A helical minibinder against a Moraxella phage tail assembly protein

The starting design was a 71-residue minibinder that lay with its second helix across a largely helical surface of a Moraxella phage tail assembly protein, while its third helix touched one edge of the site. All structures and binding effects described here are model predictions, and experiments might show something different.

Target, possibly one domain of the protein: MTALVTPSTKTITLEHGVKLGDNIITQITITKPLVSHLKGVSLTKLIDMQLDEVAKIIPRVTSPMIPQQAFDTIEFTDFLHLCGEILGFLTNAATEATPDE

Starting design: MSALERFYRLLLEARRLAKRVGDRKTFEQVSLMLYIVEKARRNGEENSFGARIMIRIHERKVRRMLRRMSQ

Here is the predicted structure of the unmutated complex.
């Protein structure tokens, strides 16, 4: 058994924060994406590291929810932080495969 | 030099060139790759299966990006 404890959520702190309504929110909890969260998302584009495709997952896995309408006001470094952490959950799924390839 | 360190250096140059030439799409893709690679380096995961697969999938493409942007 090589299972490591992999948390199903991760809370991150955005450097600048996202405007949600009248508030600027800096602490976002990201949930490990499930298959249902990936519906309509191209695996080919995710593998290719296309930022806009990864961003489709953001509203589905963030608490408080960051809706697509909020993307226009997010600083690039915060946007990258969100997308990179989501992909981190997905690449951990790849490490569950046998290490021979 | 490890395969991950070589790939990291390649990504740094690609991001620098993409910014210089104004290739926004390449800059975004490479920035996301760098985020993942930097995290793997900080966490001591340089030889993980995930890191090796990422390099295998992307290294040739990043080298093509570099050649294109250097012309």

At the center, binder L32 sat among target M49, L51, L80, C83 and L87, with binder M33 and I36 also against M49. At one end of the helix, binder F27 and S31 met target F76. Toward the other, binder Y35 and K39 reached target E85. Binder Q29, H58 and K61 gathered around target D48. Each variant was made from the running best, initially this design, and compared with it. Replacements always refer to the binder.

The first variant was Q29R/S31A/N43P. Q29 had hydrogen-bonded to target D48 and its backbone, S31 had rested on target F76 and L80, and N43 had no stable partner. The modelled interface deteriorated. R29 kept the backbone bond and formed a salt bridge with D48, A31 retained serine's neighbors, and P43 stayed off the target. These contacts do not explain the loss, but proline lacks a backbone NH and may have disturbed the second helix.

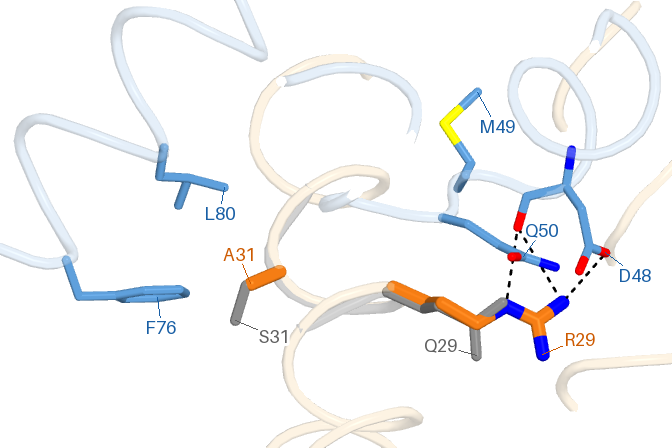
Q29R and S31A near target D48, F76 and L80, with old side chains in gray, new ones in orange and target residues in blue. Throughout, dashed lines are the polar contacts of just the one model drawn; the discussion ignores those that don't recur across predictions.

In Y35H/F49W/I57K, the original Y35 had lain on target H81, G84 and E85 and hydrogen-bonded to E85. Binder F49 had grazed target A94 and E101, and I57 had touched target I47. This variant was predicted to bind far worse, and it could not be placed reliably on the target. Histidine may have been too short to do tyrosine's job, or lysine unsuited to the nonpolar I47.

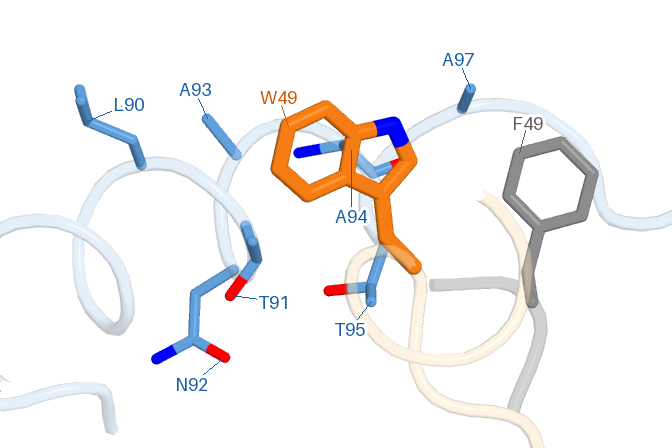
F49W near target L90, T91, A94 and T95, with the variant laid onto the earlier design's pose.

Q29E/L32F altered the hydrogen-bond partner of target D48 and the leucine in the central hydrophobic patch. The modelled interaction became much weaker, leaving no trustworthy arrangement of the two chains. Glutamate could have been repelled by D48, and a rigid phenyl ring may not have fitted where leucine did.

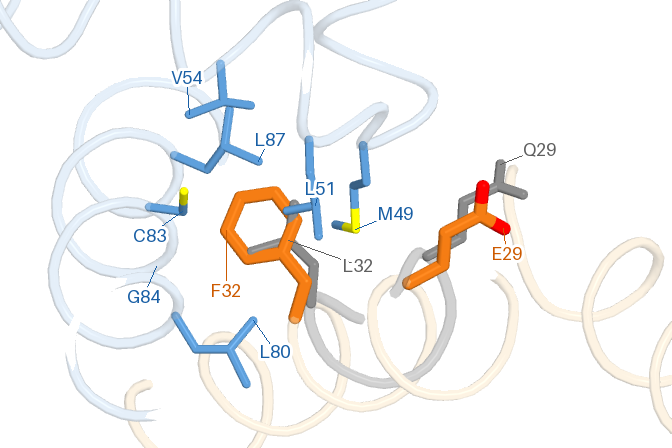
L32F and Q29E, with target M49, L51, L80, C83 and L87.

Next came E28T/I36V. E28 had leaned on target L51 and F76, close to the like charge of D52, and I36 had touched target M49 and L87. The modelled interface deteriorated sharply, and the binder's position became uncertain. Both new side chains were shorter, so lost packing may have outweighed any relief of charge repulsion.

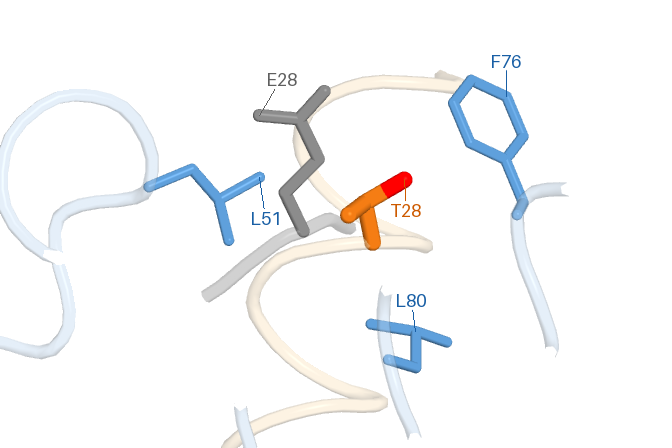
E28T beside target L51, F76 and L80.

T26V/I36F changed a threonine with no lasting target contact and the isoleucine that met target M49 and L87. The modelled interface improved, and both replacements were carried forward in the running best. V26 stayed clear of the target, while F36 kept the isoleucine's partners and added target G84 and G88. Glycines have no side chain and leave a helix surface open for a flat ring, so F36 was the likelier contributor, although it was not tested alone. Elsewhere, binder Q29 gained contact with target Q50, and binder E28 lost contact with target F76.

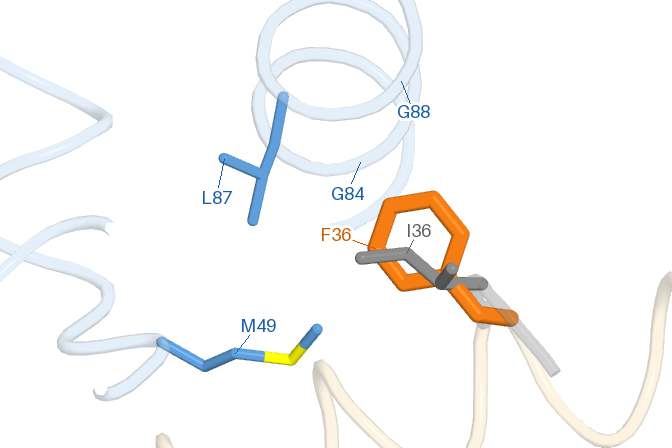
I36F with target M49, G84, L87 and G88.

E28D/S31D/Y35F replaced the glutamate on target L51, the serine on target F76 and L80, and the tyrosine bonded to target E85. Predicted binding was far worse, with no dependable binding geometry. D31 would have brought a charge against hydrophobic side chains, and F35 lacked the hydroxyl that could bond to E85. The shorter D28 might also have covered L51 less well.

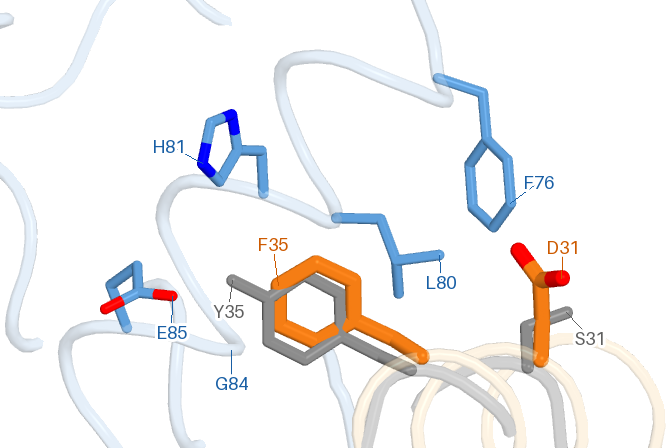
Y35F and S31D near target F76, L80, H81 and E85, with the variant laid onto the earlier design's pose.

In M33Y/Y35F/F49G, the old M33 had touched target M49, Y35 had covered target H81, G84 and E85, and binder F49 now rested on target T95. The modelled interaction weakened greatly, and no convincing complex emerged. The tyrosine hydroxyl was again missing, but a bulky ring at 33 or a helix-destabilizing glycine at 49 could also have been responsible.

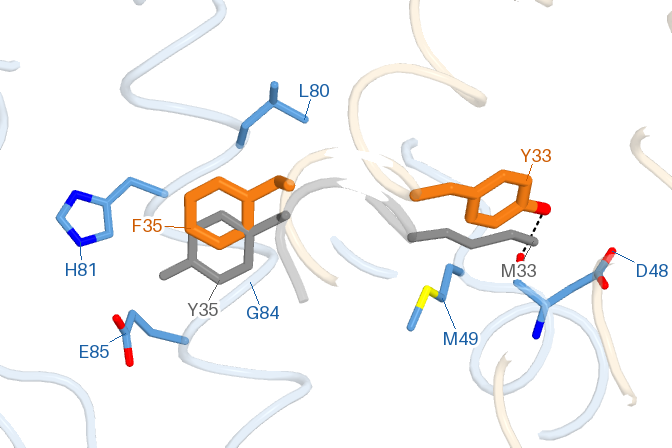
Y35F and M33Y near target D48, M49, H81, G84 and E85.

A40M/E46P involved a residue in the second helix and one in the following loop, neither in regular contact with the target. The variant was predicted to bind worse. The new residues made no stable target contacts either, so any cause was probably indirect, such as proline restricting the loop.

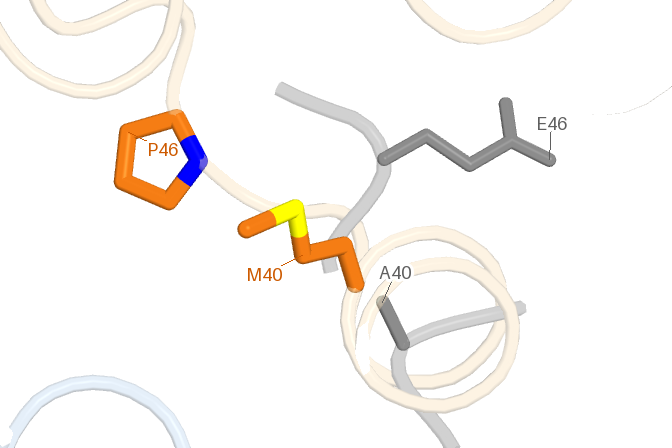
A40M and E46P, with no target residue close enough to be drawn.

S31Y/M33K/F49Y changed the binder residues lying on target F76 and L80, on target M49 and on target T95, respectively. The modelled interface deteriorated severely, and the binder had no well-defined placement. Tyrosine may have overcrowded the space that serine occupied, and lysine put a charge where methionine had offered a nonpolar surface.

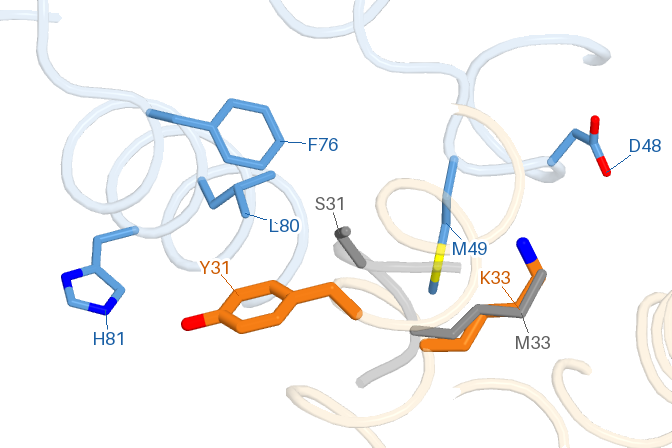
S31Y and M33K near target M49, F76 and L80.

In Q29R/H58L, Q29 had bonded to the backbone of target D48 and touched Q50, while H58 only brushed target I47 and M49 in the running best. The modelled interaction was much weaker. Yet R29 kept both contacts and added a salt bridge to D48, L58 settled against M49, and binder E28 regained target F76. The contacts leave the result unexplained. One possibility is that leucine could not offer the hydrogen bond to the I47 backbone that histidine had made in the starting design.

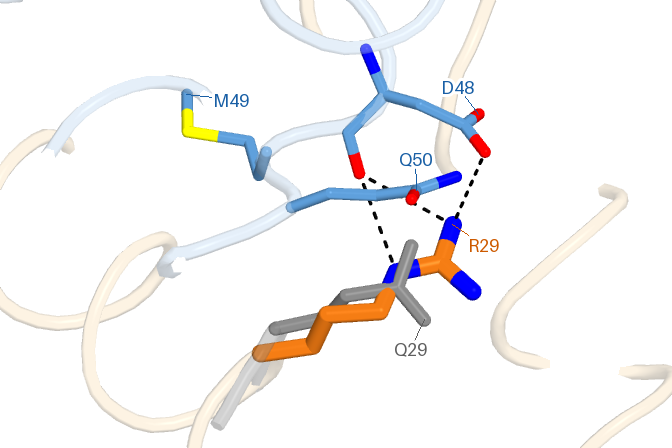
Q29R beside target D48, M49 and Q50.

S31I/Y35V exchanged the serine against target F76 and L80 and the tyrosine across target H81, G84 and E85. This pair was predicted to bind much worse, and its docking was unreliable. Valine could supply neither the ring nor the hydrogen bond, and branched isoleucine may have been too large for position 31.

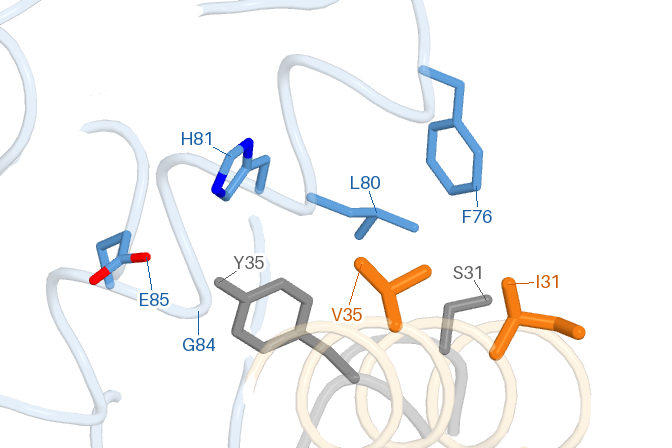
Y35V and S31I with target F76, L80, H81, G84 and E85.

K39R/F49Y changed the lysine that formed a salt bridge with target E85 near the like-charged K10, along with the phenylalanine on target T95. The modelled interface was essentially unchanged, and the running best stayed as it was. R39 reproduced both charge interactions, while Y49 had no persistent target contact. Either positive side chain seemed to serve at 39, and the T95 contact appeared dispensable. That also made F49Y an unlikely cause of the loss with S31Y/M33K/F49Y.

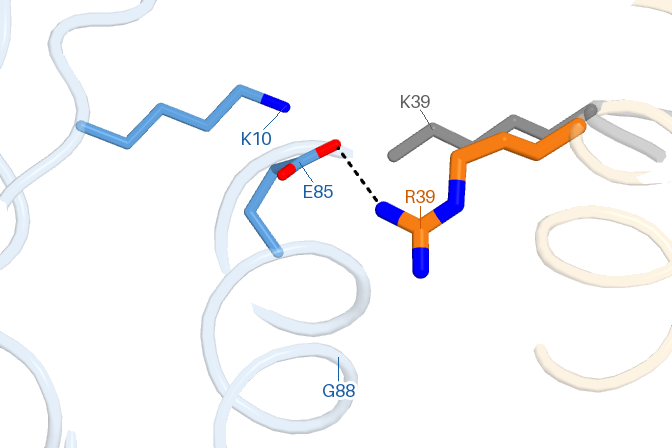
K39R with target K10, E85 and G88.

In R9I/Q29R/A40M, only Q29 had steadily touched the target, at the D48 backbone and Q50. The modelled interaction got stronger, and all three replacements entered the running best. R29 held the same contacts, this time without a salt bridge, and I9 and M40 stayed off the interface. The contacts therefore do not account for the gain, which might have come from packing within the binder. Since Q29R and A40M had each appeared in poorer variants, their effects may depend on context, or the accompanying replacements may have caused those losses.

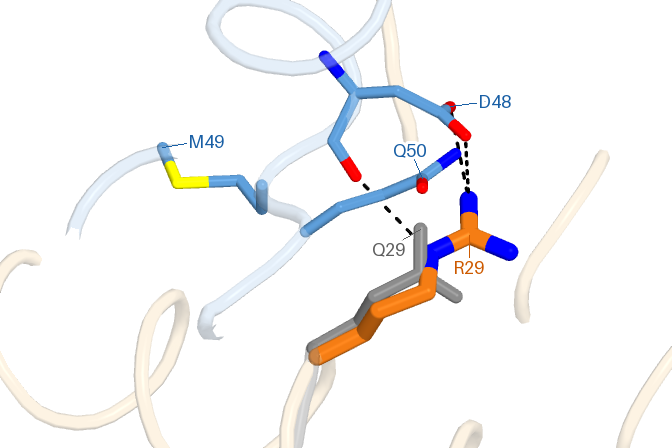
Q29R with target D48, M49 and Q50.

R29K/K39M replaced the arginine at target D48 and Q50 and the lysine paired with target E85. Predicted binding fell steeply, and no reliable pose was found. Methionine could not form the E85 salt bridge, and lysine at 29, though still positive, may have missed the backbone bond that both glutamine and arginine made.

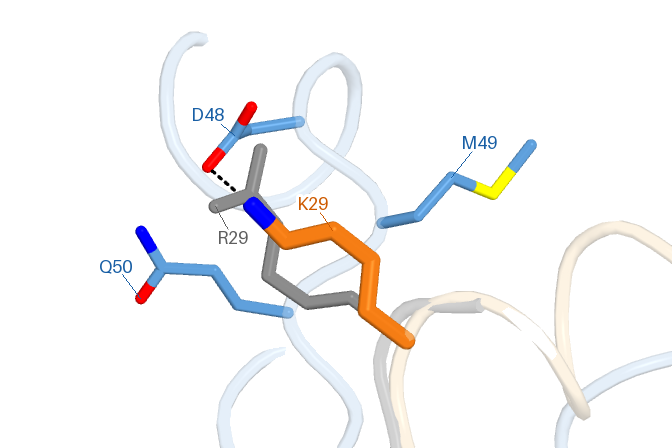
R29K near target D48, M49 and Q50.

In R24T/K39E/I57E, R24 had lightly touched target D52, K39 had paired with target E85, and I57 had skimmed target I47. The modelled interface deteriorated greatly. T24 and E39 had no stable target partners, while E57 lay against I47. Charge reversal at 39 removed the salt bridge and was a plausible cause, though all three replacements made the binder more negative opposite a site bearing several acidic residues.

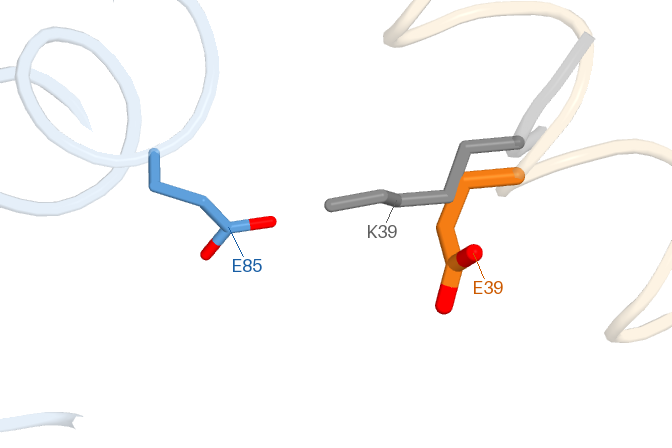
K39E and target E85.

R29I/Y35D/F36L changed the arginine bonded to the target D48 backbone, the tyrosine bonded to target E85, and the phenylalanine spanning target M49, G84, L87 and G88. The variant was predicted to bind far worse, and its orientation on the target was unresolved. Isoleucine's side chain could not hydrogen-bond, aspartate would have faced the like charge of E85, and leucine probably covered less of the glycine surface.

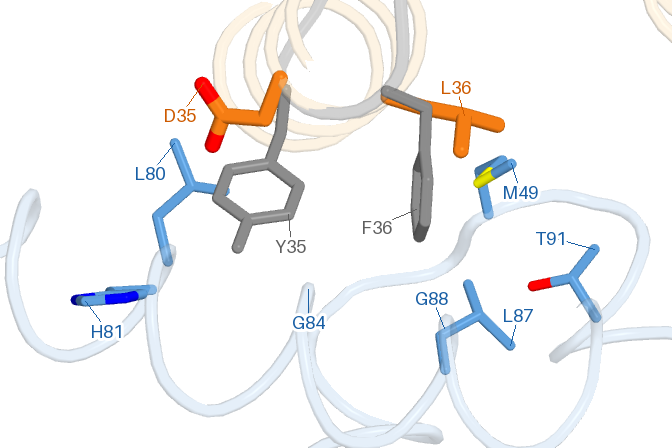
F36L and Y35D near target M49, H81, G84, L87 and G88, with the variant laid onto the earlier design's pose.

The best design overall carried R9I/T26V/Q29R/I36F/A40M. It was predicted to bind far better than the start, and its interface was modelled with confidence, including a salt bridge from binder K25 to target D52.

Final design: MSALERFYILLLEARRLAKRVGDRKVFERVSLMLYFVEKMRRNGEENSFGARIMIRIHERKVRRMLRRMSQ

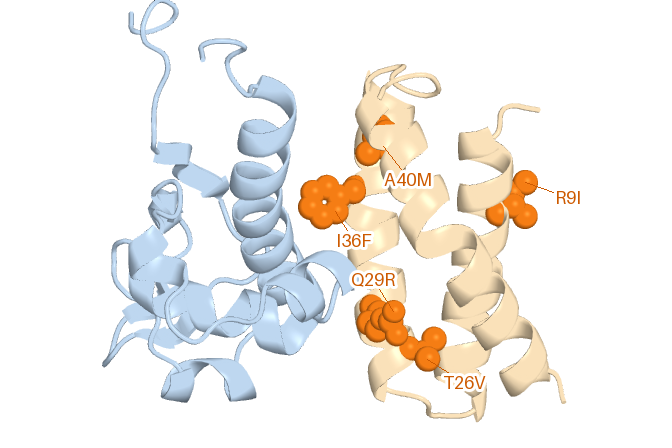
The final complex, with the target in pale blue, the binder in pale orange and the side chains that differ from the start as orange spheres.

For this target, the predictions favored a helix that covered the hydrophobic patch of M49, L51, L80 and L87. On the binder, that meant leucine at 32, methionine at 33 and phenylalanine at 36, whose ring also lay over target G84 and G88. Beside target F76 they favored binder F27 and a small, uncharged residue at 31. Around this core they favored tyrosine at 35 and lysine or arginine at 39 to meet target E85, and arginine or glutamine at 29 to bond to the target D48 backbone, with binder H58 and K61 supporting that edge.

The predictions argued against bulk or charge at 31, acidic residues facing target D48 or E85, smaller side chains at 28, 35 or 36, and prolines near the end of the second helix. Every variant lacking Y35 lost its reliable placement. Because replacements always came in groups, these preferences are inferences from combinations, and none was established by a single change.